# Antibody mutations against a Vagococcus acetyltransferase

The target is ribosomal protein S18-alanine N-acetyltransferase from Vagococcus.

Target sequence: MVKEIDTNKLGEAFYQISATSFDQGSPWSKEQFISFFNQEHHIHVIAERDNEIAGFLLLSFCYEDSEIELIATSSEYQRSGVGQELMLKGLELLKENEVTRLLLEVRESNEKAQLFYKKIGFKELGRRKKYYHKPQEDALIWHLDL

Starting antibody Fv, with heavy (HC) and light (LC) chains each numbered sequentially: VH: QVQLQQSGPELVRPGASVKMSCKASGYTSTKFHTHWVKQRPGQALEWIGMIYGYTGSATLNQKFRGKATLNVDKSSNTAYMQLSSLTSEDSAVYYCARLYAGSVYWGQGTTLTVSS VL: DIQMTQSPASLSASVGETVTITCRASENILRRLTWYQQKQGKSPQLLVYNADLLKEGVPSRFSGSGSGTQFSLKINSLQPEDFGGYFCQHHFSYPLTFGGGTKLEVK

The predicted pose of the binder on its target:
């Protein structure tokens, strides 16, 4: 049953997942998650397992372009198809909004995520030097035609 | 290579209507938006609106509601813009464009002159 | 509507100089800003998209930077072919809007 969104509860859930999914802790504060839910042309996608949130995907778009703002899977549900489910749902929602392109940023060292994105069909588009911190490294910019 | 070929220059009288075209070539997909942009000499460009080739769904800048109408013909992969109730303020170069991050293409422009 | 304020409106420089053009958005547009070059009588040409991603084939002397509300286009060591018009465009929300443009002229 989908109820009216309680943005505080949802923000806390996303924060907790982020805190354990990234080596350096959550890249966003709880307040940043809550702020995301209130913005026009912002989409959040949830995957559930065992009646709890197992992962999320945050997207933003304008006309035909979109970006992955953040994607995270709970450490308990890794390798259970959560990432795939999130992406498929997200792509469907983007297509419903007539979006035709999706961009993302990924750490140069994150080979696992890069393989996942290649499997989906993403291609490398560019690079932002010294974009990430702790540790400092480049971001690869990838895109997918929808 | 993708190319956007626009129809030729137009000279029209005030009060008339004009229809200009933008044909896409270099790929066969209709799953892209065609944007329309107005440029008057010495002025900033103005976004008129866009139309999705696959569905024919159009989004207009409110400034151009009642002035511009956008259409597509999927079989020829051609977008059209009609401008109505023309005045001297409509004299401009009109571009069609695919404004896609990393893959931007502009037509060559259609010059419209509205003259009595 | 998001207002794009571009400066300077005109700029004189010599070959070999470094110049910077700026755009300010009236609200946070993240990195959803594009830079174009437009020679007189020609259609615009993409230089930089998403604030700092250089289009393939554009010389590396061009670079974009910024996020949020403040953005810059920098041209190092100007070449004769760099003189002309430049403008920014946001792609954050409808309607899309453009900066007023910068005319870069040879001194």
């Amino acid at each position: 049953m989908v109820k009216e969104i309680d943005t505080n509860k949802l923000g806390e859930a996303f924060y907790q997942i982020s805190a354990t999914s990234f080596d350096q802790g959550s890249p966003w504060s709880k307040e940043q998650f809550i702020s995301f839910f209130n913005q026009e042309h912002h989409i959040h996608v949830i995957a559930e397992r065992d009646n709890e949130i197992a992962g999320f995907l945050l997207l933003s778009f304008c006309y035909e372009d979109s970006e992955i703002e953040l994607i995270a899977t709970s450490s308990e549900y890794q390798r259970s198809g959560v990432g795939q489910e999130l992406m498929l749902k997200g792509l469907e929602l983007l297509k419903e909004n007539e979006v035709t392109r999706l961009l993302l940023e990924v750490r140069e060292s994150n080979e696992k995520a890069q393989l996942f994105y290649k499997k989906i069909g993403f291609k490398e588009l560019g690079r932002r030097k010294k974009y990430y911190h702790k540790p400092q490294e480049d971001a690869l910019i990838w895109h997918l035609d929808l | 290579q993708v190319q956007l070929q626009q129809s030729g220059p137009e000279l029209v009288r005030p009060g008339a209507s004009v229809k200009m075209s933008c044909k896409a070539s270099g790929y066969t997909s209709t799953k892209f938006h065609t944007h329309w942009v107005k440029q008057r000499p010495g002025q900033a460009l103005e976004w008129i609106g866009m139309i999705y080739g696959y569905t024919g769904s159009a989004t207009l800048n409110q400034k151009f509601r009642g002035k511009a109408t956008l259409n597509v013909d999927k079989s020829s992969n051609t977008a059209y813009m009609q401008l109505s109730s023309l005045t001297s303020e409509d004299s401009a170069v009109y571009y069609c464009a695919r404004l896609y991050a990393g893959s931007v293409y502009w037509g060559q422009g259609t010059t419209l002159t509205v003259s009595s | 509507d998001i207002q794009m304020t571009q400066s300077p409106a005109s700029l004189s420089a010599s070959v070999g100089e470094t110049v910077t053009i700026t755009c300010r958005a009236s609200e946070n547009i993240l990195r959803r800003l594009t830079w174009y070059q437009q020679k007189q009588g020609k259609s615009p040409q993409l230089l930089v998209y998403n604030a700092d991603l250089l289009k393939e084939g554009v010389p590396s002397r061009f670079s974009g930077s910024g996020s949020g509300t403040q953005f810059s286009l920098k041209i190092n060591s100007l070449q004769p072919e760099d003189f002309g018009g430049y403008f920014c465009q946001h792609h954050f929300s409808y309607p899309l809007t453009f900066g007023g443009g910068t005319k870069l002229e040879v001194k």

All structures and binding effects are computed predictions, untested by experiment.

## Step 1: leucine in place of HC Tyr100, tyrosine in place of LC Asn50

The binder with both mutations is predicted to outbind the starting design and becomes the baseline. In HC CDR3, Leu100 keeps tyrosine's contacts with target Glu64 and Arg101 and adds Asp65. In LC CDR2, Tyr50 trades asparagine's hydrogen bond to target Glu67 for one to Asp65 and rests against Leu103. Either mutation could supply the gain.

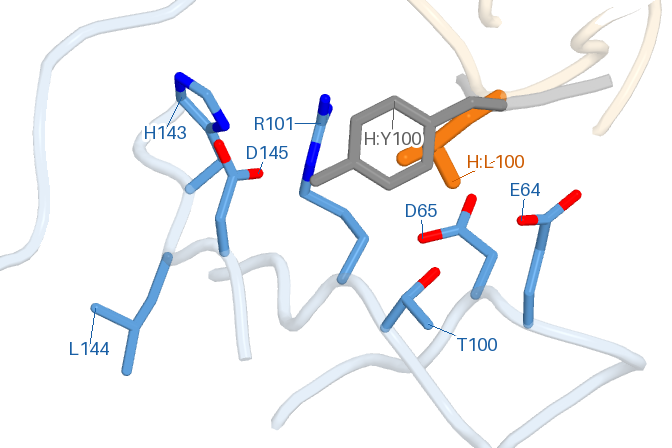
Leucine in place of HC Tyr100 near target Glu64, Asp65 and Arg101, with the old side chain gray, the new orange and target residues blue. These views use one predicted model apiece and draw its polar contacts as dashes; the discussion ignores those that don't recur across predictions.

## Step 2: isoleucine in place of HC Tyr52, glycine in place of LC Tyr49

Introducing this pair lowers predicted affinity, so the baseline stands. In HC CDR2, Ile52 still meets target Glu98 but no longer Thr100. In the LC framework, Gly49 gives up the contact with target Leu125. Both remove aromatic surface, a plausible shared cost.

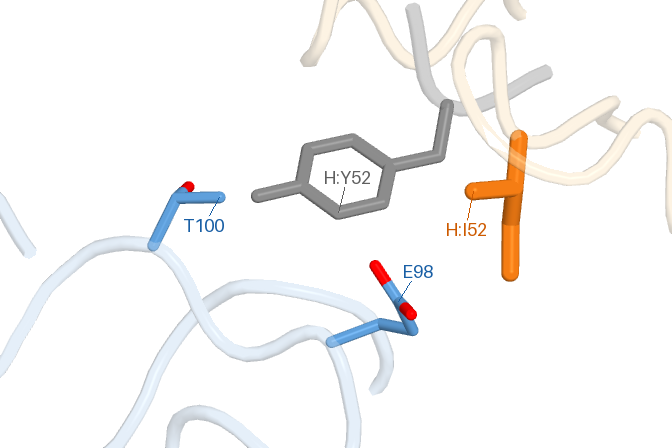
Isoleucine in place of HC Tyr52, with target Glu98 and Thr100.

## Step 3: valine in place of HC Lys31

Predicted affinity with HC Val31 is compromised, and the mutation is dropped. Both side chains only graze the target from CDR1, so direct contacts explain little. Elsewhere, HC His35 loses a hydrogen bond to target Glu64.

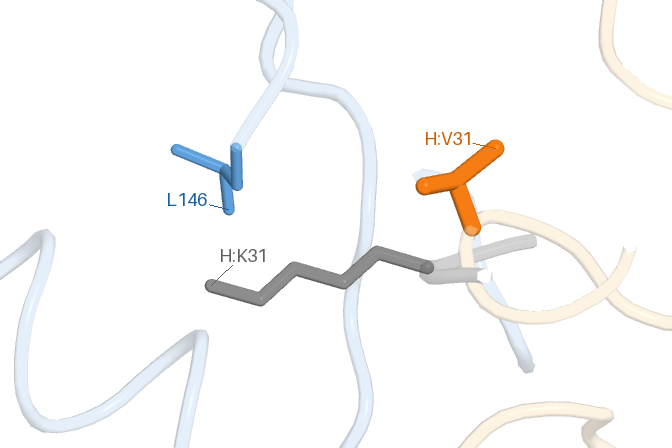
Valine in place of HC Lys31, with target Leu146.

## Step 4: tryptophan in place of HC Leu100

For the HC Trp100 variant, predicted binding strength shrinks sharply, and leucine stays. Tryptophan loses target Asp65 while reaching Thr100 and Asp145. Its rigid, uncharged ring probably suits these polar surroundings poorly.

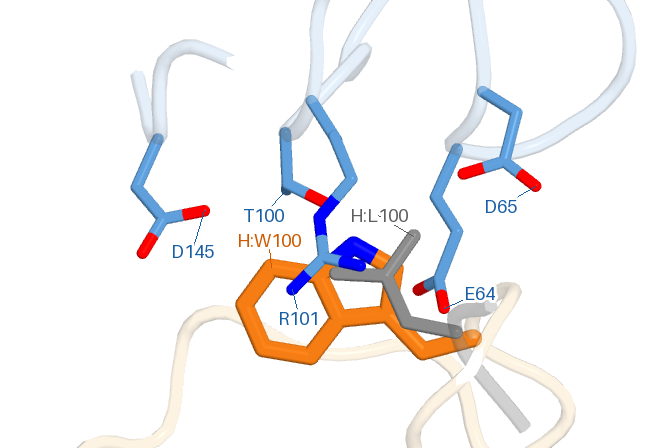
Tryptophan in place of HC Leu100, with target Glu64, Asp65, Thr100, Arg101 and Asp145.

## Step 5: isoleucine in place of HC Ser57, asparagine in place of LC Tyr50

The binder with HC Ile57 and LC Asn50 is predicted to underperform the baseline by a wide margin and is set aside. Isoleucine, in CDR2, cannot make serine's hydrogen bond to target Glu98. Asparagine keeps the backbone hydrogen bond to target Arg128 but loses Asp65 and Leu103. Either loss may matter.

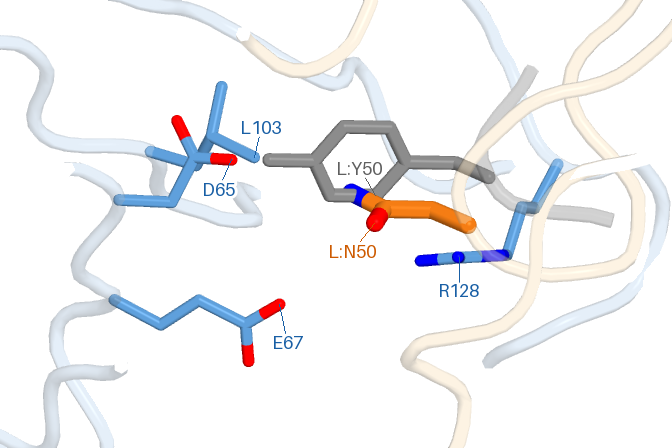
Asparagine in place of LC Tyr50, with target Asp65, Glu67, Leu103 and Arg128.

## Step 6: arginine in place of HC Leu100

Introducing HC Arg100 raises predicted affinity and sets a new baseline. Where leucine offers only packing, arginine forms salt bridges with target Glu64 and Asp145 and hydrogen bonds with Thr100. HC Arg98 also pairs with target Glu64. Matching these acids apparently outweighs repulsion from target Arg101.

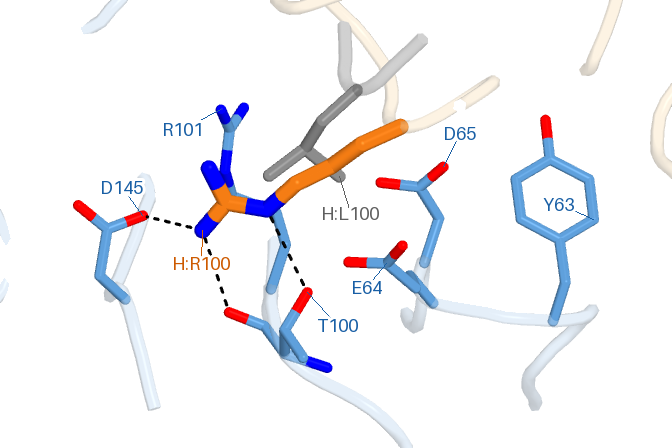
Arginine in place of HC Leu100, with target Glu64, Thr100, Arg101 and Asp145.

## Step 7: aspartate in place of LC Arg31, asparagine in place of LC Tyr50

Predicted affinity for this pair is severely compromised, and neither mutation is kept. In CDR1, Asp31 turns repulsion from target Arg128 into a salt bridge, but approaches the like-charged Glu67 and loses Tyr131. Asn50 gives up packing against target Glu67 and Leu103. Since asparagine also features in step 5, the charge reversal cannot be blamed alone.

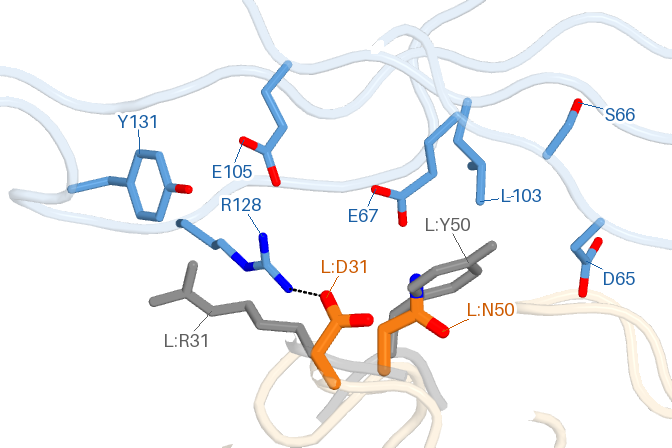
Aspartate in place of LC Arg31 and asparagine in place of LC Tyr50, with target Glu67, Leu103, Arg128 and Tyr131.

## Step 8: tyrosine in place of HC His33, arginine in place of LC His91

For this double variant, predicted binding strength shrinks, leaving the baseline unchanged. In HC CDR1, Tyr33 reaches target Thr100 and the Glu98 backbone, but loses histidine's hydrogen bonds to Glu64 and the Glu98 side chain. In LC CDR3, Arg91 adds a hydrogen bond to target Tyr63. The salt bridge from HC Arg98 to target Glu64 disappears, suggesting that the larger residues disturb their neighbors.

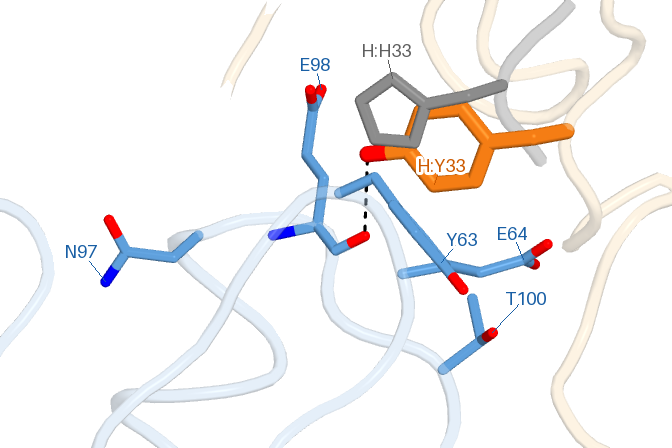
Tyrosine in place of HC His33, with target Tyr63, Glu64, Glu98 and Thr100.

## Step 9: asparagine in place of HC His33, histidine in place of HC Tyr52

The binder with HC Asn33 and His52 is predicted to fall far below the baseline and is discarded. Asn33 merely brushes target Glu64, losing histidine's contacts with Tyr63 and Glu98. His52 loses tyrosine's hold on target Glu98. Together, the smaller side chains seem to leave these target loops poorly supported.

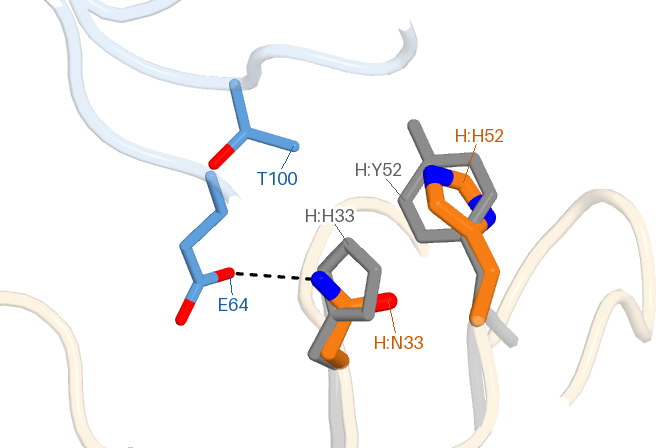
Asparagine in place of HC His33 and histidine in place of HC Tyr52, with target Glu64 and Thr100 and the old binder overlaid on the new pose.

## Step 10: tyrosine in place of both HC His33 and HC Arg100

Introducing both tyrosines lowers predicted affinity, so the baseline holds. Tyr33 again sheds histidine's hydrogen bond to target Glu64. Tyr100 lies against target Glu64 and Arg101 but cannot replace arginine's salt bridges. This fits a preference for positive charge at HC 100, though the two effects are not separated.

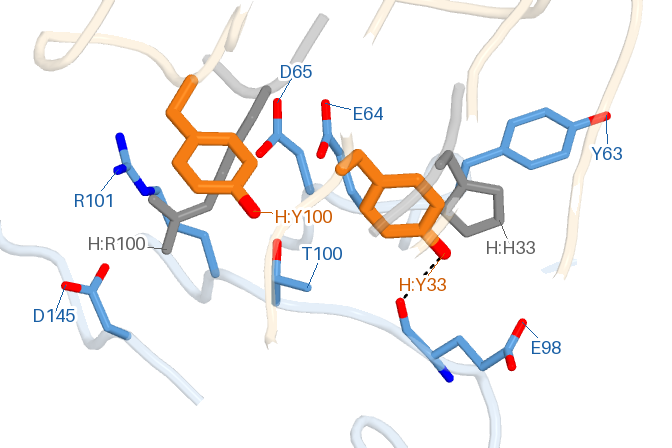
Tyrosine in place of HC His33 and HC Arg100, with target Glu64, Glu98, Arg101 and Asp145.

## Step 11: valine in place of HC Ala101

Predicted affinity with HC Val101 is essentially unaltered, and alanine stays. Both residues use their CDR3 backbone to hydrogen-bond with target Asp65 and Arg101, which may explain the tolerance. Valine's extra packing against target Asp65 brings no evident benefit.

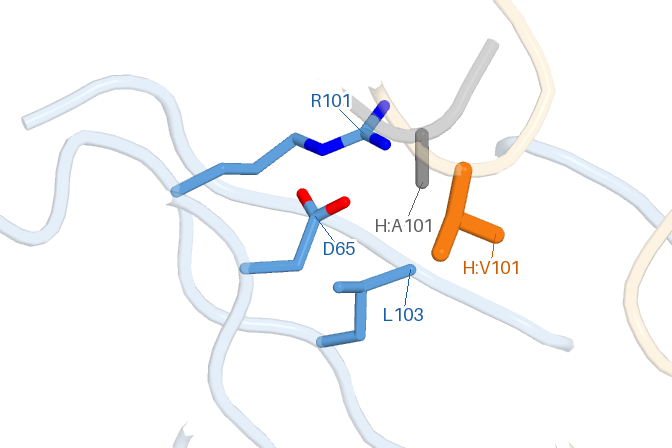
Valine in place of HC Ala101, with target Asp65, Arg101 and Leu103.

## Step 12: aspartate in place of LC Tyr50

For the LC Asp50 variant, predicted binding strength shrinks greatly, and tyrosine remains. Aspartate gains a salt bridge with target Arg128 but abandons Glu67 and Leu103. This single mutation suggests that the ring's packing is worth more than the ion pair, and that another acid is unwelcome near target Glu67.

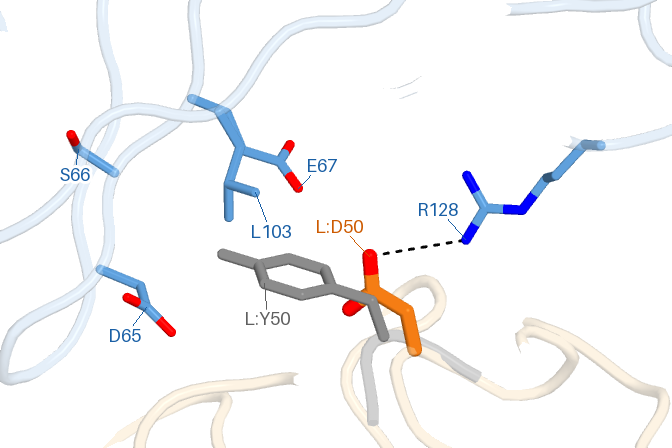
Aspartate in place of LC Tyr50, with target Asp65, Glu67, Leu103 and Arg128.

## Step 13: serine in place of LC Phe92, glycine in place of LC Tyr94

The binder with these CDR3 mutations is predicted to outbind the baseline and replaces it. Position 92 only skims target Cys62, before and after. Gly94 surrenders tyrosine's packing against target His41, Cys62 and Tyr63. Meanwhile, HC framework residue Trp47 meets target Tyr63, and HC His35 regains its hydrogen bond to Glu64. Removing bulk may let this target loop settle better, although neither mutation is tested alone.

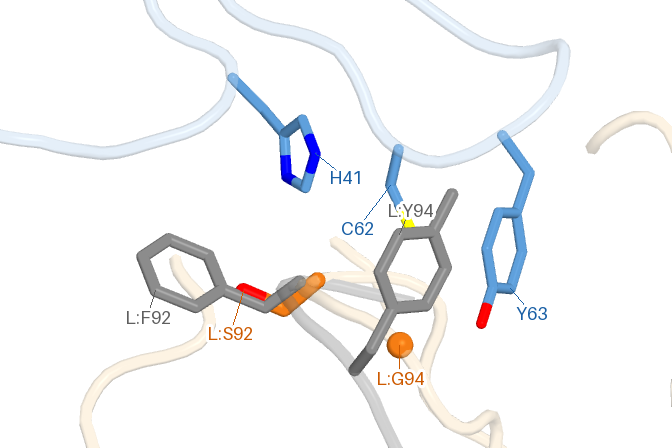
Serine in place of LC Phe92 and glycine in place of LC Tyr94, with target His41, Cys62 and Tyr63.

## Step 14: glutamine in place of HC Lys31, isoleucine in place of LC His91

Introducing this pair greatly lowers predicted affinity, and it is dropped. Gln31, like lysine, hardly meets target Thr100, while Ile91 loses histidine's packing against target Asp65. A nonpolar residue may suit that acid poorly. As in step 3, losing lysine's charge near an acidic surface could also contribute.

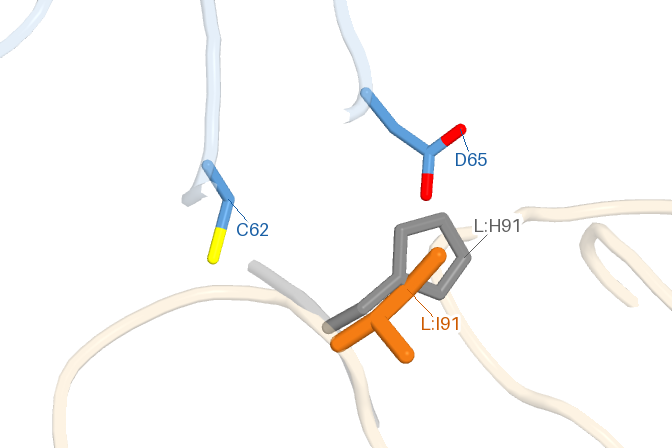
Isoleucine in place of LC His91, with target Cys62 and Asp65.

## Step 15: glutamine in place of HC Ser57

Predicted affinity with HC Gln57 is compromised, so serine stays. Glutamine presses against target Glu98, which serine now only brushes, while LC Tyr50 loses a hydrogen bond to target Glu67. The local contacts do not account for the decline.

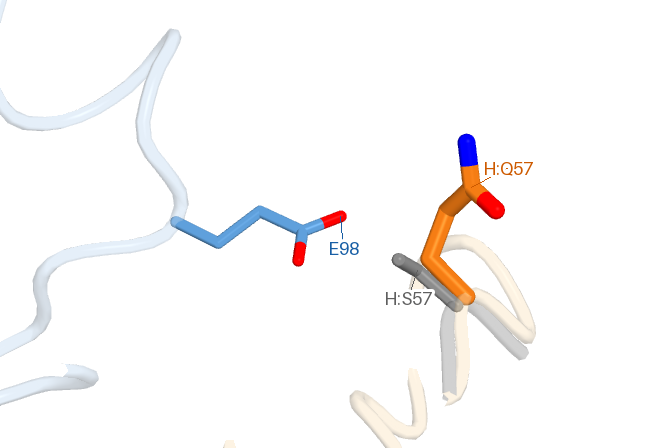
Glutamine in place of HC Ser57, with target Glu98.

## Step 16: isoleucine in place of LC Ser93, leucine in place of LC Gly94

For this double variant, predicted binding strength shrinks, and the baseline stands. Ile93 stays as marginal as serine, while Leu94 adds packing against target Cys62. The contacts of HC Trp47 with target Tyr63 and HC His35 with target Glu64 vanish, consistent with bulk at LC 94 undoing the arrangement of step 13.

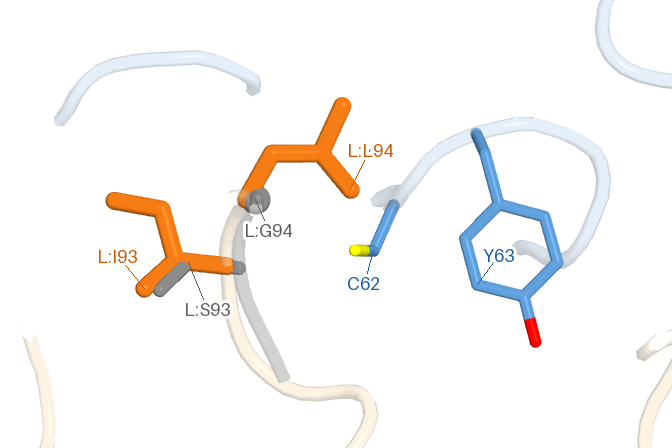
Isoleucine in place of LC Ser93 and leucine in place of LC Gly94, with target Cys62 and Tyr63.

## The resulting design

The best design comes from step 13 and carries HC Arg100 with LC Tyr50, Ser92 and Gly94. It is predicted to bind far better than the starting antibody, with a confidently modeled interface.

Final sequence: VH: QVQLQQSGPELVRPGASVKMSCKASGYTSTKFHTHWVKQRPGQALEWIGMIYGYTGSATLNQKFRGKATLNVDKSSNTAYMQLSSLTSEDSAVYYCARLRAGSVYWGQGTTLTVSS VL: DIQMTQSPASLSASVGETVTITCRASENILRRLTWYQQKQGKSPQLLVYYADLLKEGVPSRFSGSGSGTQFSLKINSLQPEDFGGYFCQHHSSGPLTFGGGTKLEVK

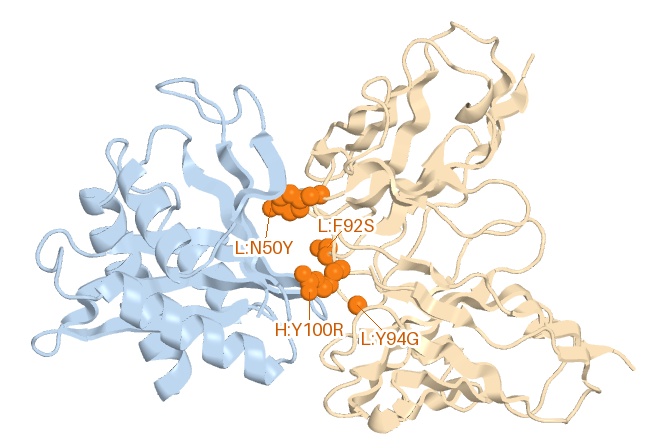
The final complex, with the target pale blue, the binder pale orange and side chains that differ from the start as orange spheres.

## What this target wants from a binder

The predictions favor a flexible, positive side chain at HC 100, reaching target Glu64 and Asp145, and tyrosine at LC 50, lying against target Glu67 and Arg128. Single mutations support both choices. Around them, HC His33, His35, Tyr52 and Thr55 hold target Glu64 and Glu98, and LC Arg32 pairs with target Glu67 and Glu69. HC 101 contributes through its backbone and accepts alanine or valine.

Paired mutations suggest keeping LC Tyr49 and His91, and leaving LC 92 and 94 small, with target Tyr63 resting against HC Trp47, HC Met50 and LC Leu96.

The predictions disfavor tryptophan at HC 100, short polar or acidic residues at LC 50, and replacing HC Lys31 or enlarging HC Ser57. An added contact or salt bridge is not enough when it displaces better-suited packing or polar partners.